Our target is YtkD, a putative 8-oxo-dGTP diphosphatase from Sporolactobacillus, and the chain we use may be just one domain of it. The site is a patch of strands and neighboring loops on its surface.

Here is the target sequence: MGKQLSFPDLYGNKVTLALLAEPFSKDPRHVWVVCRFNHQWLLTRHSKRGLEFPGGKVEPGEQPEAAARREVFEETGAHVANLFFIGQYQVEWQAERMIKNIYFAEIDRIELKKDYLETDGPRLIRSFPDSIKDEKQFSFIMKDRVFLDALNAVRQKEWLPVPE

And here is the 65-residue minibinder we start from: MVKLKELETDKPENAEKLIIKYAGYDKVYIYPGPNGSLVYIAEKDGKRYALIQTDERATVYEVLQ

Co-folded model of the target and the binder:
């Protein structure tokens, strides 16, 4: 069930994805959070990139799980009820590695905020289009193998929450 | 039974401004509605409000009961 795959991203960088498997590193620099609320997918609309699942950098001294909850709230106003680690991916770029944890979050509630910083706040959708690559409103982050495999993993498995 | 009194309609992009006009920022929550719509639920000064935002419009109602 768990596996590790490698493939190029849209820019030709090597991506390595581990879903439902041992992570590459205990020190990810970023998080990305597949969010579900009331049988819908919760996205944010990034002002430059378009519609995408919430995510961002892990701050110094912050646990990745805390970063996941914080980014979801900052970008959507959503409060996470249950958080699940589902995988990790890395992007190799000019001898550097960017390592990102992938989480699934079940949302408790979404509150209206005064400011969503670099996003336009929450967006709820029931389903994704069959050919998301052709849809201009979606961020490039939603248009590669990581998105598809993560979404499938969420649809197919009963989850146990991350403690704390 | 839920009864709704229509208060105002605006363009869908003004949904947040519209609900804030009646309820302010405190205790405003967002839920999915039918056919891809969004529903904002809020309370202020003992009154409850619902705003329904579709692709075509945003309409705020007072919830009676």
């Amino acid at each position: 069930m768990g596996k590790q795959l490698s493939f190029p991203d849209l820019y030709g960088n090597k991506v390595t994805l581990a879903l439902l498997a041992e992570p590459f590193s205990k020190d990810p620099r970023h998080v990305w959070v597949v969010c579900r609320f009331n049988h819908q997918w919760l996205l944010t609309r990034h002002s430059k990139r378009g519609l995408e699942f919430p995510g961002g950098k892990v701050e110094p001294g912050e646990q990745p799980e805390a970063a996941a909850r914080r980014e979801v709230f900052e970008e959507t106003g959503a409060h996470v009820a249950n958080l699940f680690f589902i995988g990790q991916y890395q992007v190799e770029w000019q001898a550097e590695r960017m390592i990102k944890n992938i989480y699934f979050a079940e949302i408790d509630r979404i509150e209206l905020k005064k400011d969503y910083l670099e996003t336009d706040g929450p967006r709820l959708i029931r389903s994704f289009p069959d050919s998301i690559k052709d849809e201009k409103q979606f961020s490039f982050i939603m248009k590669d193998r990581v998105f598809l495999d993560a979404l499938n993993a969420v649809r197919q498995k009963e989850w146990l929450p991350v403690p704390e | 039974m839920v009864k709704l009194k229509e208060l105002e309609t605006d363009k869908p992009e003004n949904a947040e401004k519209l609900i804030i006009k009646y309820a302010g920022y405190d205790k405003v929550y967002i839920y999915p509605g039918p056919n891809g719509s969004l529903v904002y639920i809020a309370e202020k000064d003992g009154k409850r409000y619902a705003l329904i935002q579709t692709d075509e419009r945003a309409t705020v109602y007072e919830v009676l009961q």

Nothing here is measured in an experiment: the structures and the effects on binding are all computed.

On the target, the strand running from D108 to E111 leads into a loop carrying L112, K113 and K114. Nearby lie the hydrophobic F37 and L124, along with the polar N38, Q40 and R126. The starting binder lays its second strand along this site, with backbone hydrogen bonds from its V28 to the target's L112 and from its I30 to the target's I110. The binder's E16, I20, V28 and I30 gather around L112, while its Y25 rests against K113 and K114 and its Y29 against R109 and E111. Farther along, the binder's Y31 touches F37, its P32 meets F37, N38, Q40 and L124, and its L38 leans on L124.

Every replacement is in the binder, and each variant is built on the best design so far and compared with it.

We begin with K5->R, which leaves predicted binding essentially unchanged. Position 5 is on the binder's first strand, where neither lysine nor arginine makes a lasting contact with the target. The positive charge is conserved too, so we stay with the starting design.

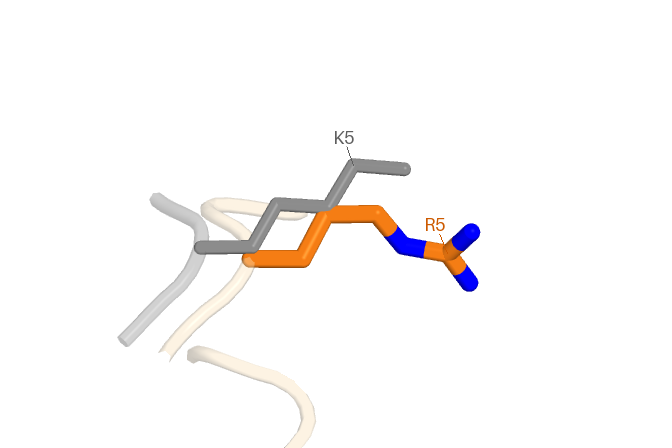
K5->R, with no target residue near enough to draw; in these close-ups the old side chain is gray, the new one orange and target residues blue. The close-ups each come from a single predicted structure, whose polar contacts are dashed; the description keeps to bonds found in a majority of the models.

The variant I20->N/V28->I is a poorer predicted binder. I20, in the binder's helix, and V28, in the loop just before the second strand, both originally touch the target's L112. The variant has no reliable placement on the target, so we cannot inspect its contacts. A polar asparagine may be a poor neighbor for leucine, but this pair cannot tell us which replacement is responsible.

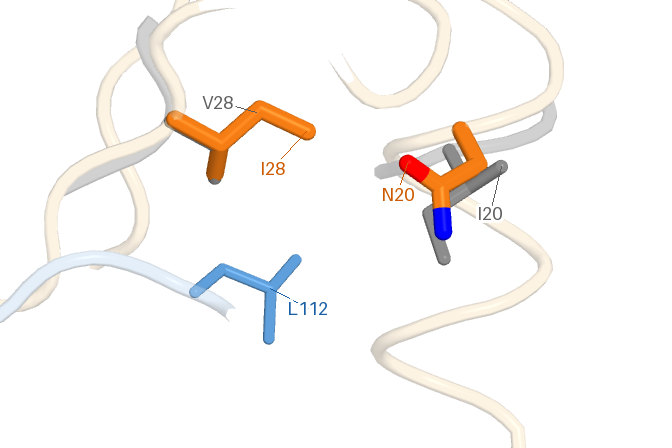
I20->N/V28->I, shown with the target's L112.

V28->Y comes out far behind in the prediction. Valine sits against the target's L112 while its backbone hydrogen-bonds to that same residue, and with tyrosine the calculation finds no convincing way to dock. I would infer that a large ring is hard to accommodate where the two backbones come so close.

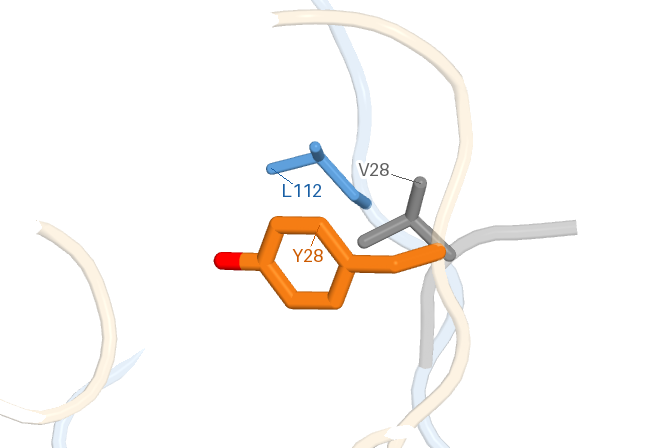
V28->Y, shown with the target's L112.

Next door, Y29->P is strongly disfavored by the calculation. The tyrosine lies across the target's R109 and E111, whereas the proline variant has no dependable bound arrangement. Proline lacks a backbone NH and restricts the backbone's angles, so it plausibly distorts the strand that pairs with the target.

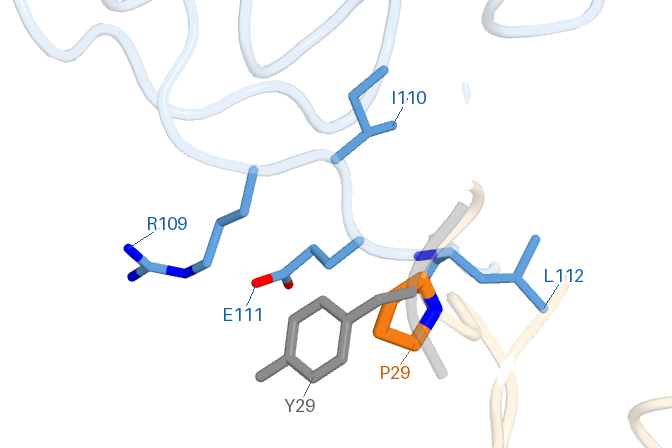
Y29->P, laid onto the earlier design's pose, with the target's R109, I110, E111 and L112.

V28->F is expected to reduce affinity. Once more the valine's close fit against the target's L112 gives way to an uncertain placement. Phenylalanine has no hydroxyl, so the trouble it shares with tyrosine is probably the bulk of the ring.

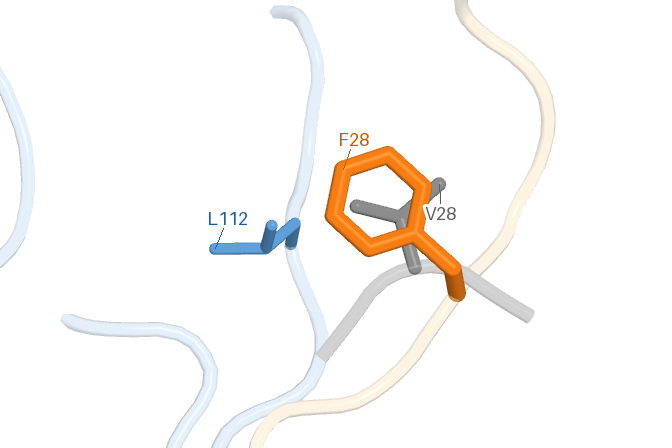
V28->F, shown with the target's L112.

Combining V28->Y/Y29->F also gives a poorer predicted binder. The original residues span the target's R109, E111 and L112, but this variant cannot be positioned with confidence. Its setback is smaller than that of V28->Y alone, though without a trustworthy structure I cannot say why. The starting design remains the best design so far.

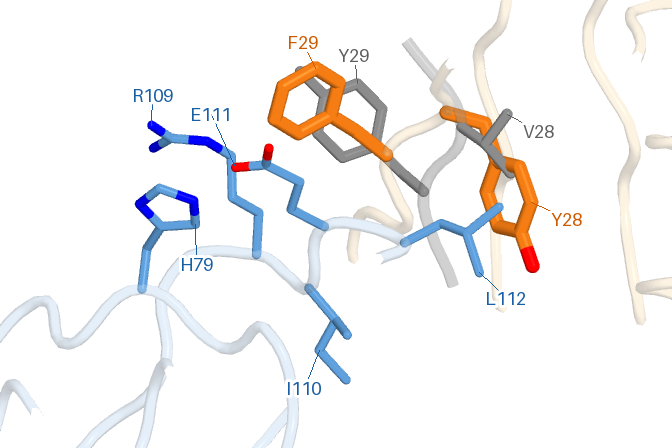
V28->Y/Y29->F, shown with the target's H79, R109, I110, E111 and L112.

E6->L/Y29->I is a much better predicted binder. Position 6, on the first strand, has no stable contact with the target before or after. At position 29, isoleucine touches the target's R109 and E111 just as tyrosine does, but the binder as a whole shifts. Its Y31 moves from the target's F37 to R109, its L38 reaches F37, and the backbone of its S37 hydrogen-bonds to the target's N38. Meanwhile the binder's I30 leaves L112 and its P32 leaves Q40.

Isoleucine branches at the beta carbon and favors strand geometry, so it may help seat this edge differently. This variant alone cannot separate that from an indirect effect of position 6. We carry both replacements forward.

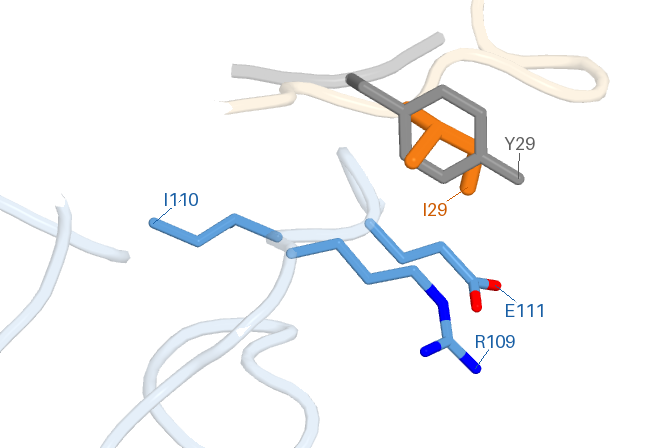
Y29->I, shown with the target's R109, I110 and E111.

From this new base, I20->R/L38->A is predicted to be harmful. Arginine gives up the isoleucine's contact with the target's L112 and hydrogen-bonds to the backbone of K113. On the third strand, alanine no longer reaches the target's F37 and L124. The binder's I30 picks up F37 and L112 and its G33 backbone bonds to the target's N38, while its Y25 loses K113. Lost side-chain contact may outweigh these gains, though either replacement could be the cause.

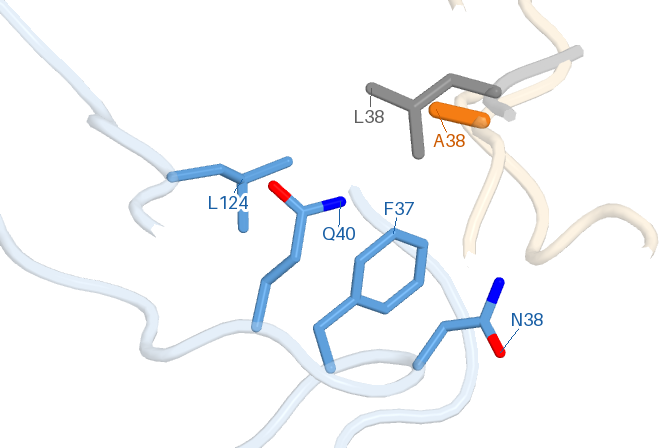
L38->A, shown with the target's F37, N38, Q40 and L124.

V28->F, tried now on the shifted binder, is expected to reduce affinity sharply. This time we have a structure to read. Phenylalanine keeps the backbone bond and the contact with the target's L112, and extends to L117. The binder's I30 gains F37, and its G33 backbone bonds to the target's N38. However, the binder's E16 and I20 both lose L112, and its Y25 loses K113. The ring seems to win its extra reach by displacing the helix from the target's loop.

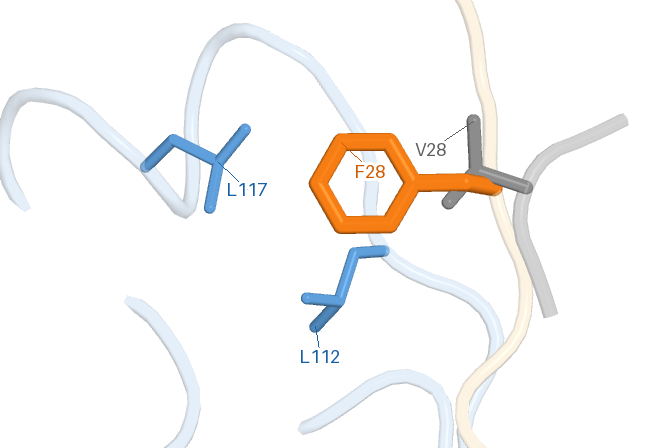
V28->F, shown with the target's L112 and L117.

L38->N comes out ahead in the prediction. Leucine rests on the target's F37 and L124, whereas asparagine hydrogen-bonds to the target's own N38 and to Q40. A short amide can both donate and accept hydrogen bonds, which suits these amide partners. Around it, the binder's I30 settles against F37 and L112 and its G36 backbone bonds to R126, while its I20 lets go of L112 and its I29 of E111. The gain probably reflects both the polar match and this resettling. This variant becomes the best design so far.

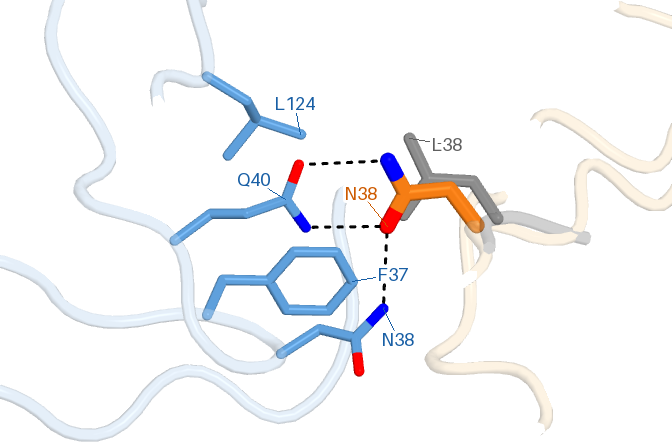
L38->N, shown with the target's F37, N38, Q40 and L124.

With I29->R/P32->M, we get a much poorer predicted binder. Isoleucine lies against the target's R109; arginine forms a salt bridge with E111, but also brings its positive charge close to R109. Methionine touches the target's F37 and N38, as proline does. Charge repulsion could be the cost, as could the loss of isoleucine's shape or proline's rigidity, and we cannot distinguish them here.

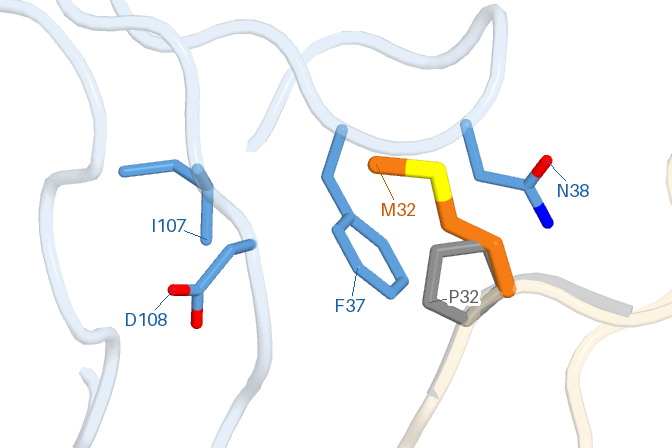
P32->M, shown with the target's F37, N38, I107 and D108.

The calculation disfavors I30->Y/Y40->L. Tyrosine at position 30 keeps the backbone bond to the target's I110 and the contacts with F37 and I110, but trades L112 for L124. On the third strand, the binder's Y40 also touches L112, and leucine there makes no steady contact. The binder's I20 returns to L112 as its E16 leaves. Both replacements withdraw from the same target leucine, which suggests that covering it matters.

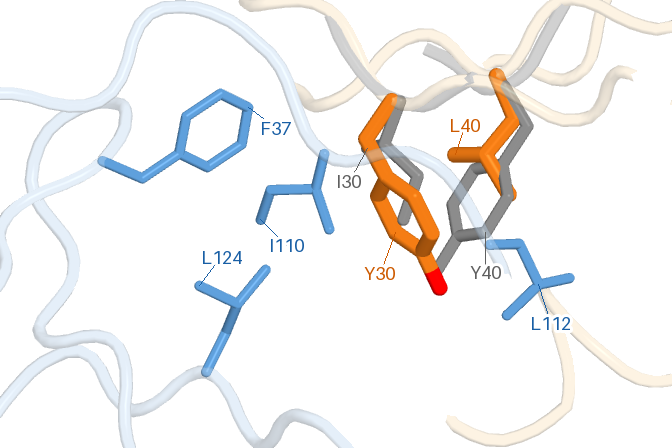
I30->Y/Y40->L, shown with the target's F37, I110, L112 and L124.

Y25->L/N38->H falls behind in the prediction. Leucine in the binder's loop keeps the tyrosine's contacts with the target's K113 and K114 and adds L112, and the binder's D26 gains a salt bridge to K114. Histidine still hydrogen-bonds to the target's N38 and Q40, and also presses against F37 and N38. The visible loss is the bond from the binder's G36 to R126. With so much retained or added, the contacts do not readily explain this result.

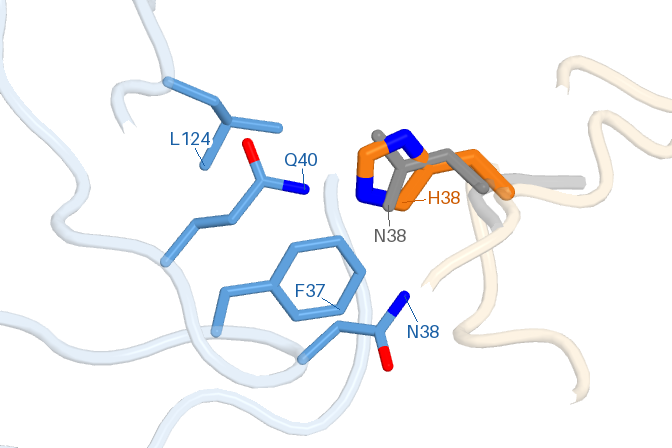
N38->H, shown with the target's F37, N38, Q40 and L124.

V2->I/N38->L is predicted to be harmful. Position 2 stays clear of the target with either side chain. Restoring leucine at 38 exchanges the hydrogen bonds to the target's N38 and Q40 for contact with F37 and L124. The binder's I30 loses F37 and L112 and its G36 loses R126, while its I20 regains L112 and its I29 regains E111. This mirrors what we saw with L38->N, so position 38 is the likely cause.

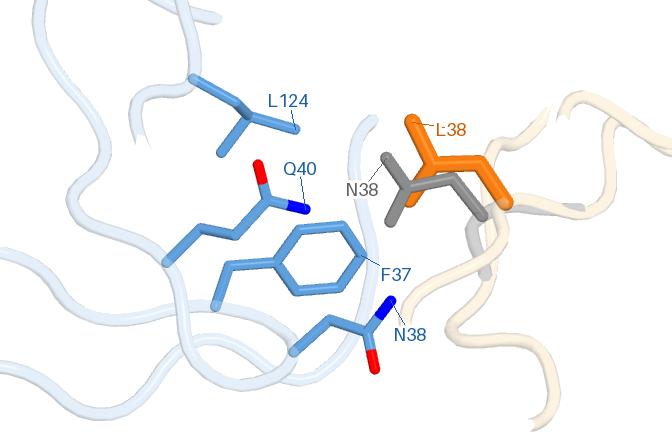
N38->L, shown with the target's F37, N38, Q40 and L124.

N38->G/D55->E is expected to lower affinity greatly. Glycine has no side chain to bond with the target's N38 and Q40, and it can loosen a strand. The binder's D55, in a loop, forms a salt bridge with the target's R126; glutamate keeps the charge but lengthens the reach. No credible docked structure emerges, so the share of each replacement stays unknown.

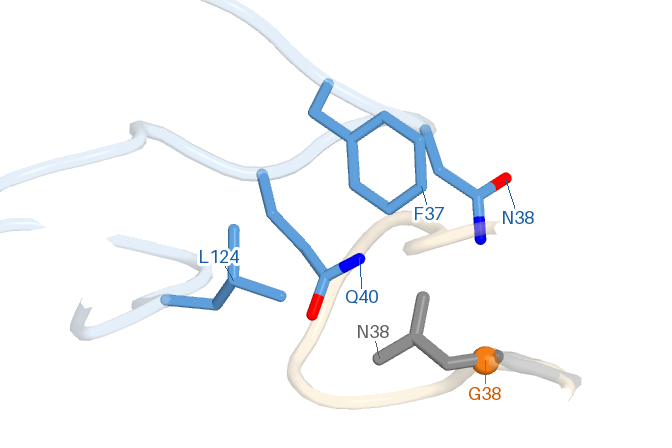
N38->G, laid onto the earlier design's pose, with the target's F37, N38, Q40 and L124.

The pair Y31->H/N38->I is heavily disfavored by the calculation. Histidine stays against the target's R109, like the tyrosine before it. Isoleucine, like leucine, turns to F37 and L124 and cannot supply the amide's hydrogen bonds. The binder's I30 and Y40 lose L112, although its I20 and Y25 gain it and its I29 reaches E111. This fits a preference for asparagine at 38, but the histidine may contribute as well.

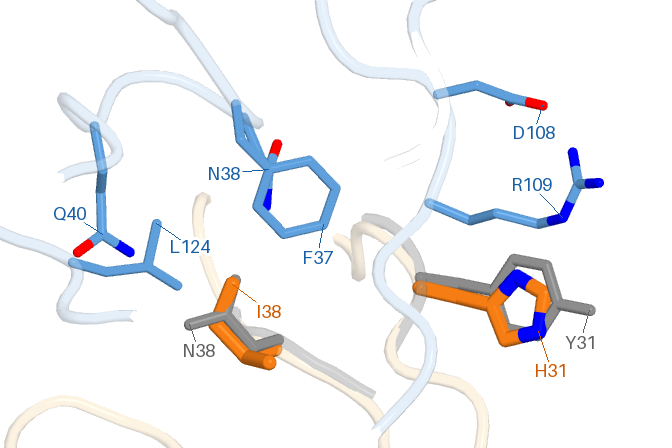
Y31->H/N38->I, shown with the target's F37, N38, Q40, D108, R109 and L124.

V28->I, on its own, is predicted to be harmless, with no clear benefit. Isoleucine keeps both the backbone bond and the side-chain contact with the target's L112, so there appears to be room for one more carbon on a branched side chain. That casts suspicion on I20->N in the earlier pair, although the binder has changed since then. We keep valine.

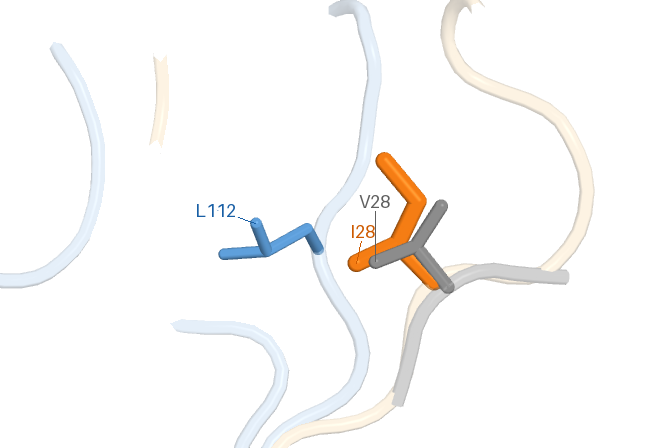
V28->I, shown with the target's L112.

I29->Y comes out well behind in the prediction, by a large margin. Tyrosine touches the target's E111 as well as R109, yet the hydrogen bond from the binder's N38 to the target's N38 disappears. Because L6 is still present, this reversal isolates position 29 and supports isoleucine as a major source of the earlier gain. I would infer that the compact, branched side chain lets the rest of the interface sit better.

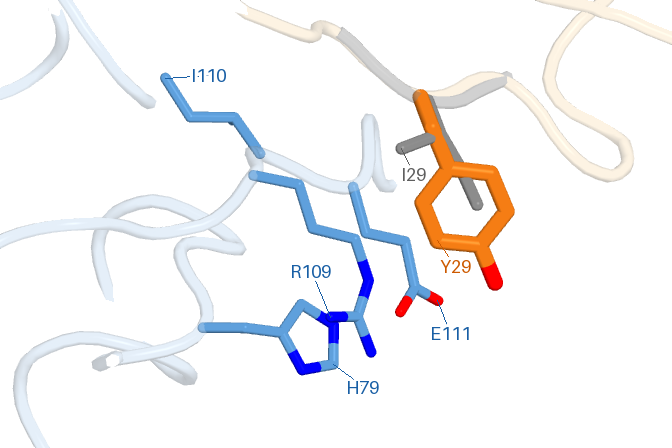
I29->Y, shown with the target's H79, R109, I110 and E111.

The best design overall therefore carries E6->L/Y29->I/L38->N. It is a far better predicted binder than the start, and its interface is modelled with confidence.

Its sequence is: MVKLKLLETDKPENAEKLIIKYAGYDKVIIYPGPNGSNVYIAEKDGKRYALIQTDERATVYEVLQ

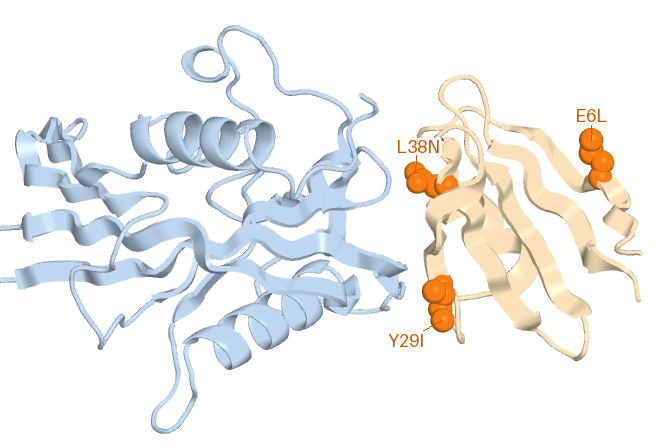
The final complex, with the target pale blue, the binder pale orange and the side chains that differ from the start as orange spheres.

So what does this target want from a binder? The predictions favor a strand whose backbone pairs with the target's I110 and L112 through binder positions 30 and 28. They favor valine or isoleucine at 28, and isoleucine at 29 against the target's R109. The binder's I30 bridges F37, I110 and L112, with its E16 and Y40 also covering L112. At binder position 38 they favor asparagine, bonding to the target's N38 and Q40.

Around that core, the favored design keeps its Y25 on the target's K113 and K114, Y31 on R109, and P32 on F37 and N38. It adds backbone bonds from G36 to R126 and from S37 to the target's N38, and a salt bridge from D55 to R126. The individual worth of these supporting residues is less certain, since none is replaced alone.

The calculations argue against aromatic rings at 28, tyrosine or proline at 29, and, as far as the variants can separate it, a hydrophobic or tiny side chain at 38. They also caution against judging a replacement by the contacts it adds, because on this site a side chain that reaches farther can unseat the residues around it.